Designing an antibody Fv against SarZ

The target is SarZ, a helix-turn-helix transcriptional regulator from Lactobacillaceae.

Target sequence: MAPDDMTLTNQLCFSVYHASRLFTKFYKQALEPFQLTYPQYLVLLSLWEEDRQPLHKLGERLDFGSNTLTPLLKRMETNGWLTRSLPATDHRQLIVSLTEQARDTKPEIFAAIHQCVAQQNVDVSKYNDTLAMNHELIATLQRMLK

Starting Fv: VH: EVQLVQSGAEVKKPGASVKVSCKASGYTSTSPYSYWVRQAPGQGLEWIGEIDAEDGKTNFNEKFKSRATLTVDTSTSTAYLELSSLRSEDTAVYYCARNFRYSYWGQGTLVTVSS VL: DIQMTQSPSSLSASVGDRVTITCKASQNIINYLAWFQQKPGKAPKGLIRSGSFLASGVPSRFSGSGSGTDFTLTISSLQPEDFATYYCQQYSPSGSTFGQGTKVEIK

In silico complex, binder last:
């Protein structure tokens, strides 16, 4: 490995870390009027794709540990975005479900995010290429961690 | 559904304080935020501030920040606005509202400040 | 600090008319704008949020458009129950501001 490959700007790990922080900051301006944080928005994204998920499945999809997910869901439940319930047939498996507020507000949240993105003049082709490369990177890292 | 019932009309002298209550009844799954708005006679709506009932955090219109206090009693589902150092220009109808959508409004409380 | 300017301050119209009210923000508020209707002696009623999203139970003759700084409320065919004062409200994270209102009167 050449010495220049070890600079901060050439570190793949820092590049991804920095982009993640910037995404959080970018989404804050779009989500704050809805009293949502970026991690809470990710929970809603998962539930909008598939409502009524077991808690453990939601945690796996988002790669959240229980120490992170439990307090986050409690706050979201208090704020009226979701409910947590035990099915009568399986009292050990919490099911996380959207409220009517969450379903009705989805188009407003997406419109706000789209407006914030539209102001940035994003290249759709470059976006799709970057997303594909990140998926490959994630798959590679997951294999390395077993 | 959800009804917001506010306390009755008040008559105050300049320099006094007033405390307006706003009790939620009926059930709904809603955000814990309470909002306060006032309207002077013949005038438009003016935002006073808001409070998150869960953690007590507030956000105020700078005009009122030094004189307004917002509180919530979660055991009774009642929000309160207290406005101190009243002046004649504080004469207005004071409204409470709930939900980040301002979906539920109280009936309004007339506060009259006169000598 | 975000100021909201409505135009016009009042208007007269007939039942069936198309009515347009505008609201201008002193800075970019993205789409964080709501419209309210208020009748004399009553609390305001929410019509539209996020610039264009119609609140539940509001007739489809009401519509909102715009983003950034310039926003419009349109009533496509004015009805007798629509005579009221209309307010825009910005609700950006820094705090909320109402426009000064637009009174819609019957001709």
């Amino acid at each position: 490995m050449a010495p220049d490959d070890m600079t901060l700007t050439n570190q793949l790990c820092f590049s991804v870390y920095h982009a993640s922080r910037l995404f959080t900051k970018f989404y804050k301006q779009a989500l704050e009027p809805f009293q949502l944080t970026y991690p809470q928005y990710l929970v809603l994204l998962s539930l909008w794709e598939e409502d009524r998920q077991p808690l453990h499945k939601l945690g796996e999809r988002l790669d959240f540990g229980s120490n992170t997910l439990t307090p986050l869901l409690k706050r979201m439940e208090t704020n009226g975005w979701l409910t947590r319930s035990l099915p009568a047939t399986d009292h050990r498996q919490l099911i996380v479900s959207l409220t009517e507020q969450a379903r009705d507000t989805k188009p407003e949240i997406f419109a706000a995010i789209h407006q914030c993105v539209a102001q940035q003049n994003v290249d759709v082709s470059k976006y799709n290429d970057t997303l594909a490369m990140n998926h490959e990177l994630i798959a590679t890292l997951q294999r390395m961690l077993k | 559904e959800v009804q917001l019932v506010q306390s009755g009309a008040e008559v105050k002298k300049p320099g006094a304080s007033v405390k307006v209550s706003c009790k939620a009844s009926g059930y709904t799954s809603t955000s814990p935020y309470s909002y306060w708005v006032r309207q002077a006679p013949g005038q438009g709506l003016e935002w006073i501030g808001e409070i998150d009932a869960e953690d007590g955090k507030t956000n105020f219109n700078e005009k009122f920040k030094s004189r307004a206090t917002l509180t919530v009693d979660t055991s009774t589902s009642t929000a309160y606005l207290e406005l101190s150092s009243l002046r004649s220009e504080d004469t207005a109808v004071y409204y409470c509202a709930r939900n980040f959508r301002y979906s539920y409004w109280g009936q309004g409380t007339l506060v009259t400040v006169s000598s | 600090d975000i100021q909201m300017t409505q135009s016009p301050s009042s208007l007269s119209a007939s039942v069936g008319d198309r009515v347009t009210i505008t609201c201008k923000a002193s800075q970019n508020i993205i789409n964080y704008l709501a419209w309210f209707q208020q009748k004399p002696g009553k609390a305001p009623k929410g019509l539209i949020r996020s610039g264009s999203f119609l609140a539940s139970g509001v007739p489809s003759r009401f519509s909102g458009s715009g983003s950034g700084t310039d926003f419009t409320l349109t009533i496509s065919s004015l009805q007798p129950e629509d005579f009221a004062t209309y307010y825009c409200q910005q609700y950006s994270p820094s705090g909320s501001t109402f426009g000064q209102g637009t009174k819609v009167e019957i001709k």

The site is mostly helical and draws on three stretches of SarZ: Q29 to Q35, R75 to W81, and Q101 to Q119. Antibody residues are marked heavy or light, and numbering runs sequentially along each chain. All structures and binding effects described here are computed, not measured. Each variant is compared with the parent sequence, the best design up to that point.

1. Heavy F100H alters a CDR-H3 ring that rests against target F34, W81, Q101 and T105. Would swapping the parent sequence for this variant improve predicted binding? Result: No, it is a setback. The histidine cannot be placed reliably, but a smaller, more polar ring probably suits this partly aromatic patch less well.

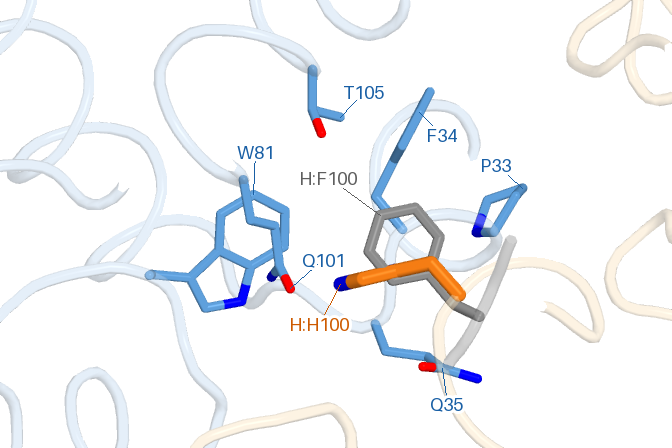
Heavy F100H near target F34, W81, Q101 and T105, with the old side chain gray, the new one orange and target residues blue. Dashes in these pictures mark polar contacts in a single prediction; some don't hold up in repeat predictions, and the text doesn't count them.

2. Light F53, in CDR-L2, lies against target P107, E108 and A111. Might the F53L variant be expected to bind more poorly? Result: Yes, much poorer binding is expected. No dependable pose emerges. Leucine is also hydrophobic, so the loss suggests that the broad, flat ring matters on this helix.

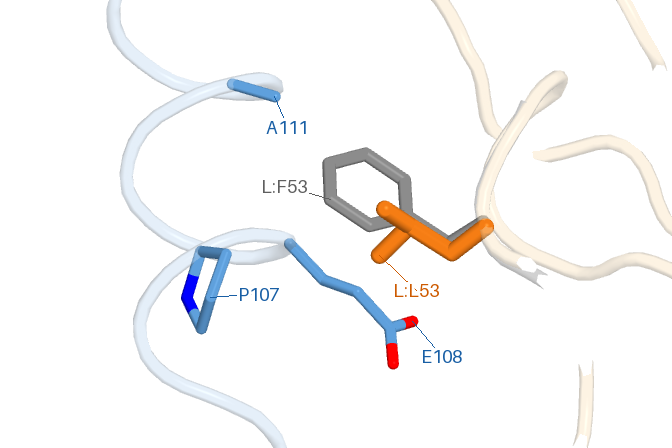
Light F53L, laid onto the earlier design's pose, beside target P107, E108 and A111.

3. Heavy R101, in CDR-H3, hydrogen-bonds to target T105. Would the R101K variant be predicted to bind better or worse than the parent sequence? Result: Neither; about the same, so arginine stays. Lysine loses the hydrogen bond and only grazes target F34. Keeping a long, positive side chain may be enough here.

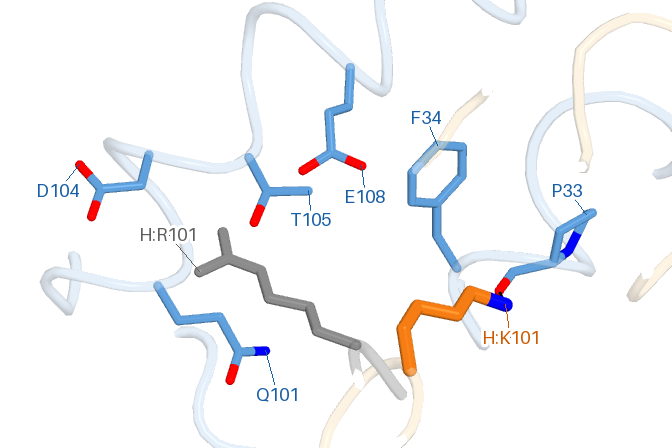
Heavy R101K with target F34, D104, T105 and E108.

4. Light N31Y puts a large aromatic in CDR-L1, where asparagine sits against target Q115. Would adopting it improve modelled binding? Result: No, it is a large setback. The variant's pose is uncertain, though tyrosine may be too bulky so close to the target helix.

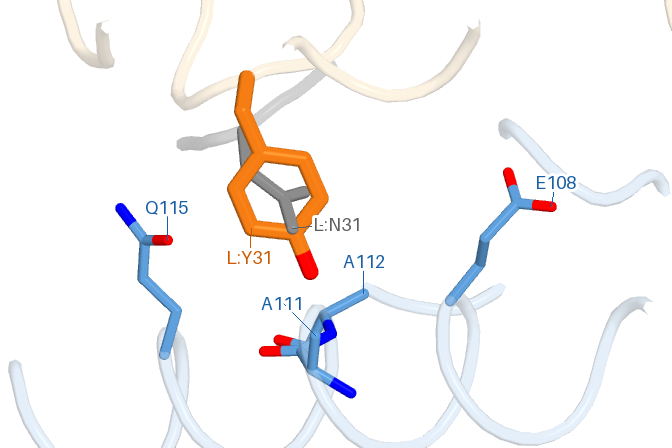
Light N31Y near target A111, A112 and Q115.

5. Light I30, also in CDR-L1, contacts target Q115 and C116. Might the I30Y variant be expected to bind more weakly? Result: Yes, weaker binding is expected. Its contacts cannot be assigned with confidence. A long, rigid ring plausibly fits this spot less well than compact isoleucine.

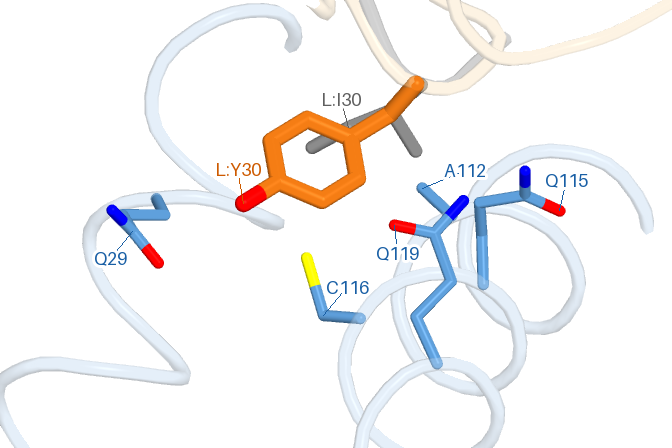
Light I30Y beside target Q115, C116 and Q119.

6. Heavy S31R lengthens a CDR-H1 residue that so far has no consistent target contact. Would modelled binding be better or worse? Result: Worse than the parent sequence. Arginine hydrogen-bonds to the backbone of target F34 and to Q35, which it also leans against. These gains do not explain the decline, although immobilizing and desolvating arginine may cost more than they return.

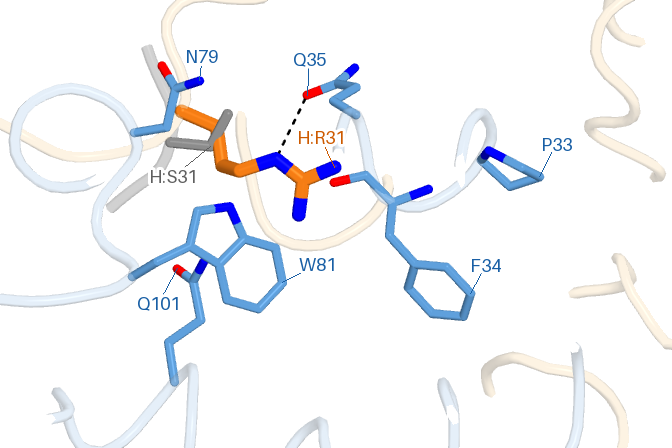
Heavy S31R with target F34 and Q35.

7. Light N31I replaces the polar amide beside target Q115 with a branched hydrocarbon. Would this swap improve predicted binding? Result: Yes, an improvement, and the variant becomes the parent sequence. Isoleucine keeps the contact with target Q115 and adds A111 and A112. The alanines offer a small nonpolar surface, which isoleucine probably covers without the bulk of tyrosine.

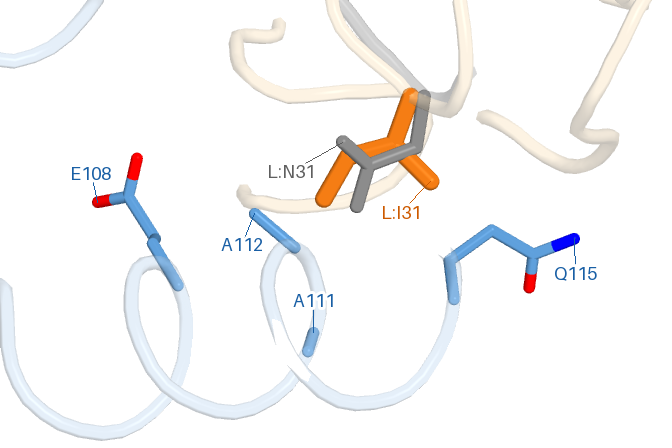
Light N31I near target A111, A112 and Q115.

8. Light P93, in CDR-L3, presses against target E32 and P33. Might the P93G variant be expected to bind more poorly? Result: No; it is predicted to bind better, and the substitution is carried forward. Glycine only brushes target P33. Elsewhere, heavy R101 regains its hydrogen bond to target T105 and leaves F34, while light R49 loses its close packing with target E108. A more flexible loop may let the Fv settle differently.

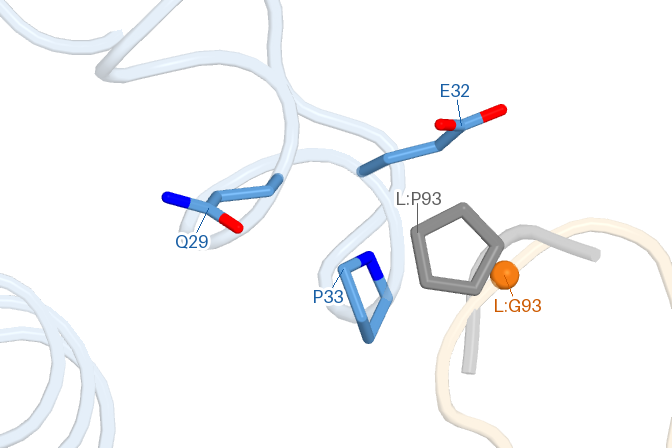
Light P93G beside target Q29, E32 and P33.

9. Light I30E brings a negative charge to the position touching target Q115 and C116. Would it be predicted to bind better or worse? Result: Worse than the parent sequence. Glutamate keeps target Q115 but loses C116. Heavy S31 also loses a hydrogen bond it has by now formed with target Q35, and heavy R101 loses its bond to target T105 and a salt bridge to E108. Together with the tyrosine result, this suggests that light position 30 prefers a compact nonpolar group.

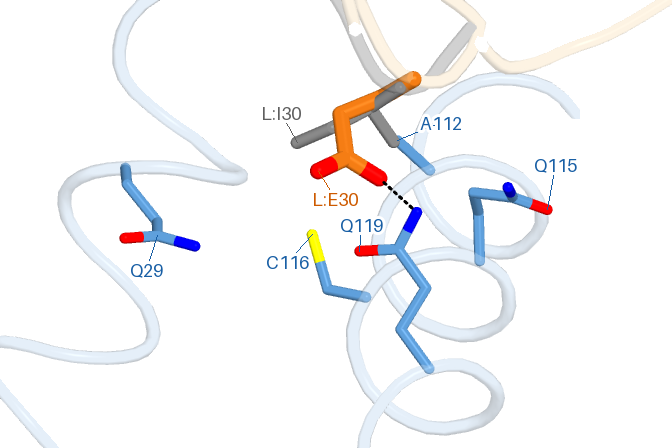
Light I30E with target A112, Q115 and C116.

10. Light S92, in CDR-L3, scarcely reaches target P33. Would moving to the S92N variant improve computed binding? Result: No, it is a lateral change, and serine stays. Asparagine finds no lasting contact, and hydrogen bonds from light N28 to target Q119 and from light S67 to target Q115 disappear. Those bonds may contribute little.

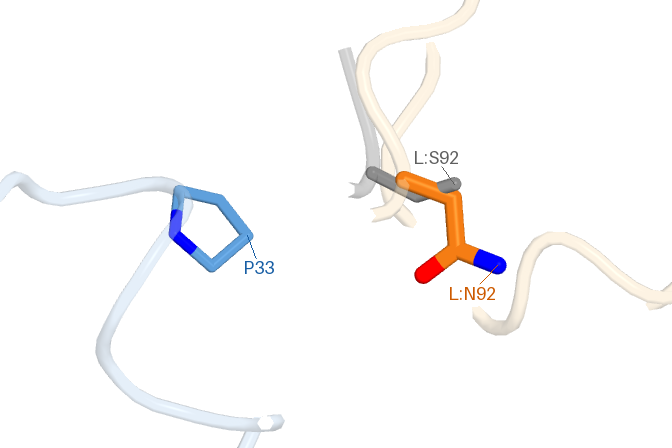
Light S92N near target P33.

11. Heavy P32, in CDR-H1, rests on target N79. Might the P32G variant be expected to bind less well? Result: No; predicted binding is similar, and proline is retained. Glycine makes only glancing contact with target N79, and heavy S31 loses its hydrogen bond to target Q35. These contacts may be minor, or flexibility may offset their loss.

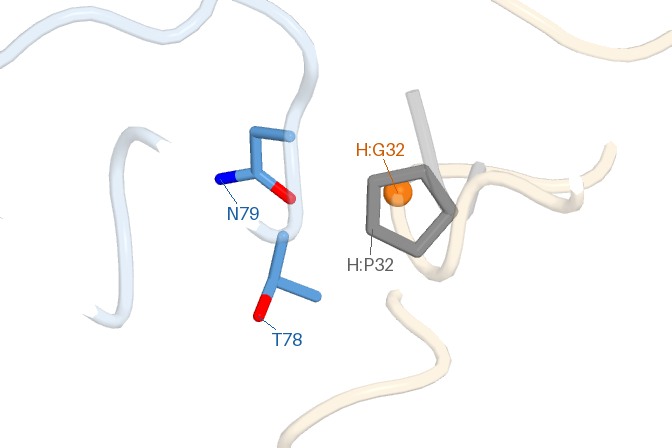
Heavy P32G beside target T78 and N79.

12. Light R49, a framework residue, forms a salt bridge with target E108. Would the R49S variant be expected to bind better or worse? Result: Neither; about the same, so the parent sequence stands. Serine hydrogen-bonds to target E108, perhaps standing in for the salt bridge. The bonds from light N28 and S67 to target Q119 and Q115 again drop out.

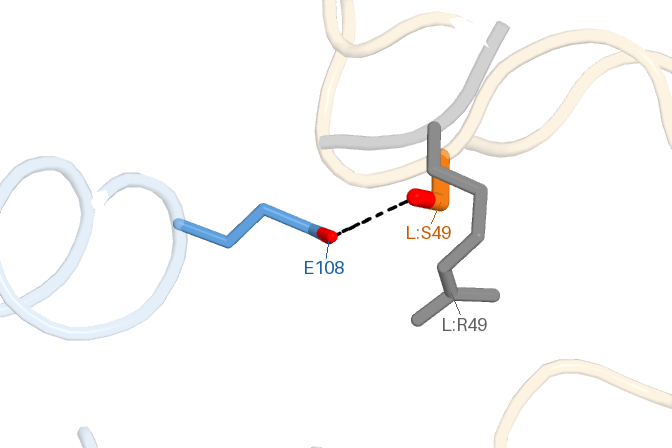
Light R49S with target E108.

13. Light R49H replaces that same partner of target E108 with a ring. Would this substitution improve predicted binding? Result: No, it is a major setback. There is no trustworthy pose to inspect. Since neutral serine is tolerated, the shape of histidine is a likelier cause than the lost charge.

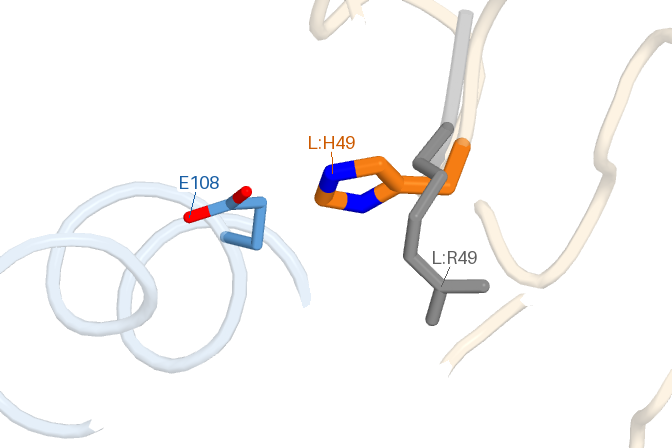
Light R49H with target E108.

14. Light Y32, in CDR-L1, hydrogen-bonds to the backbone of target A30 and touches A30, P33, F34 and A112. Might the Y32H variant be expected to bind more poorly? Result: No; better binding is expected, and the substitution joins the parent sequence. Histidine bonds to the backbone of target Q29 instead, keeping contact with A30 and P33 while giving up F34 and A112. Light I30 now reaches target Q29 too, so the smaller ring may let the loop sit closer to this helix.

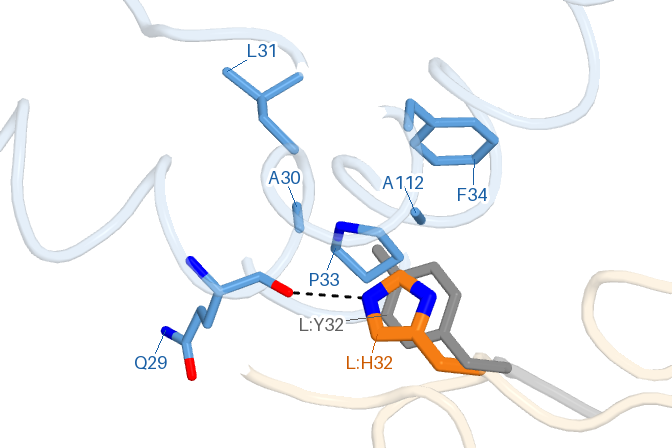
Light Y32H among target Q29, A30, P33, F34 and A112.

15. Heavy Y35, in CDR-H1, hydrogen-bonds to target Q35. Would the Y35N variant be predicted to bind better or worse? Result: Worse than the parent sequence. Asparagine makes no stable target contact, and heavy F100 loses touch with target Q101. Although asparagine can form hydrogen bonds, it is probably too short to span this gap.

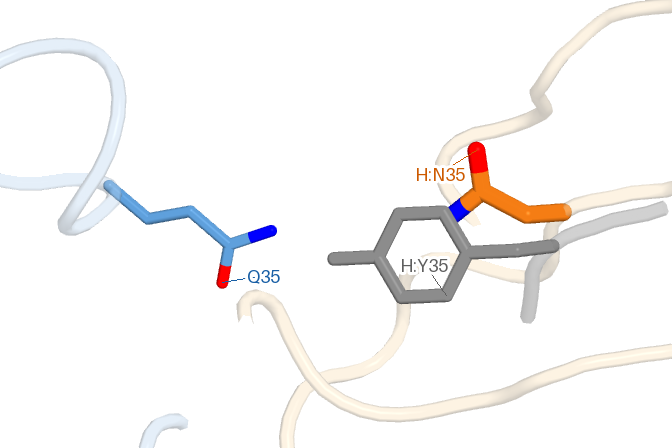
Heavy Y35N near target Q35.

16. Light G93R adds a long, positive side chain where glycine now just skims target E32. Would exchanging the parent sequence for it improve modelled binding? Result: No, it is a lateral change, and glycine stays. Arginine likewise hardly meets target E32 and forms no salt bridge. Tolerance of such different sizes suggests that the earlier gain here comes from removing proline.

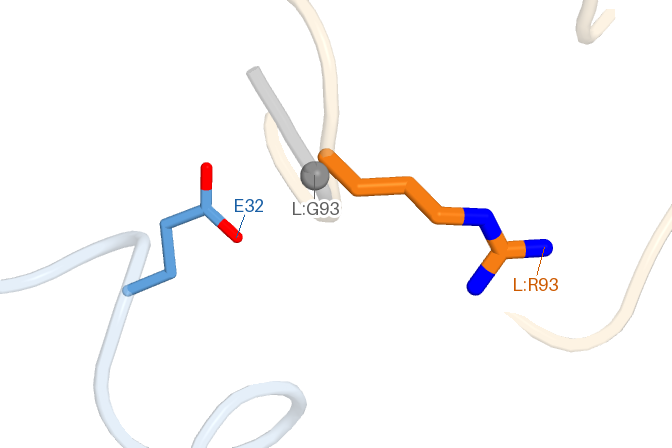
Light G93R beside target E32.

The best design overall carries light N31I, P93G and Y32H. It is predicted to bind far better than the starting Fv, with moderate confidence in the modelled interface.

Final Fv: VH: EVQLVQSGAEVKKPGASVKVSCKASGYTSTSPYSYWVRQAPGQGLEWIGEIDAEDGKTNFNEKFKSRATLTVDTSTSTAYLELSSLRSEDTAVYYCARNFRYSYWGQGTLVTVSS VL: DIQMTQSPSSLSASVGDRVTITCKASQNIIIHLAWFQQKPGKAPKGLIRSGSFLASGVPSRFSGSGSGTDFTLTISSLQPEDFATYYCQQYSGSGSTFGQGTKVEIK

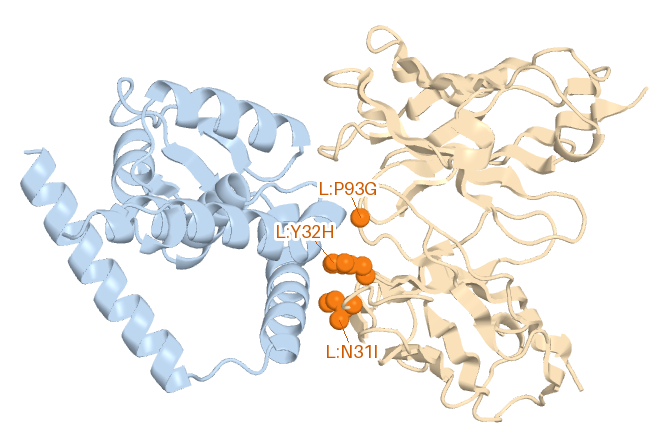
The final complex, with SarZ pale blue, the Fv pale orange and side chains that differ from the start as orange spheres.

For a binder to this site, the predictions favor compact hydrophobic side chains at light 30 and 31, against the target helix from A111 to C116. They favor histidine over tyrosine at light 32, bonding to the target backbone at Q29. They also favor phenylalanine at light 53 over target P107 to A111, phenylalanine at heavy 100 beside target F34 and W81, and tyrosine at heavy 35 to reach target Q35. Heavy D52 and E54 form salt bridges with target R75, and light S50 hydrogen-bonds to target E108, though no variant tests them.

The predictions leave some freedom: arginine or lysine at heavy 101, arginine or serine at light 49, and glycine or arginine at light 93. They disfavor tyrosine at light 30 or 31, glutamate at light 30, histidine at light 49, proline at light 93 and arginine at heavy 31, along with the smaller replacements tried at light 53, heavy 35 and heavy 100.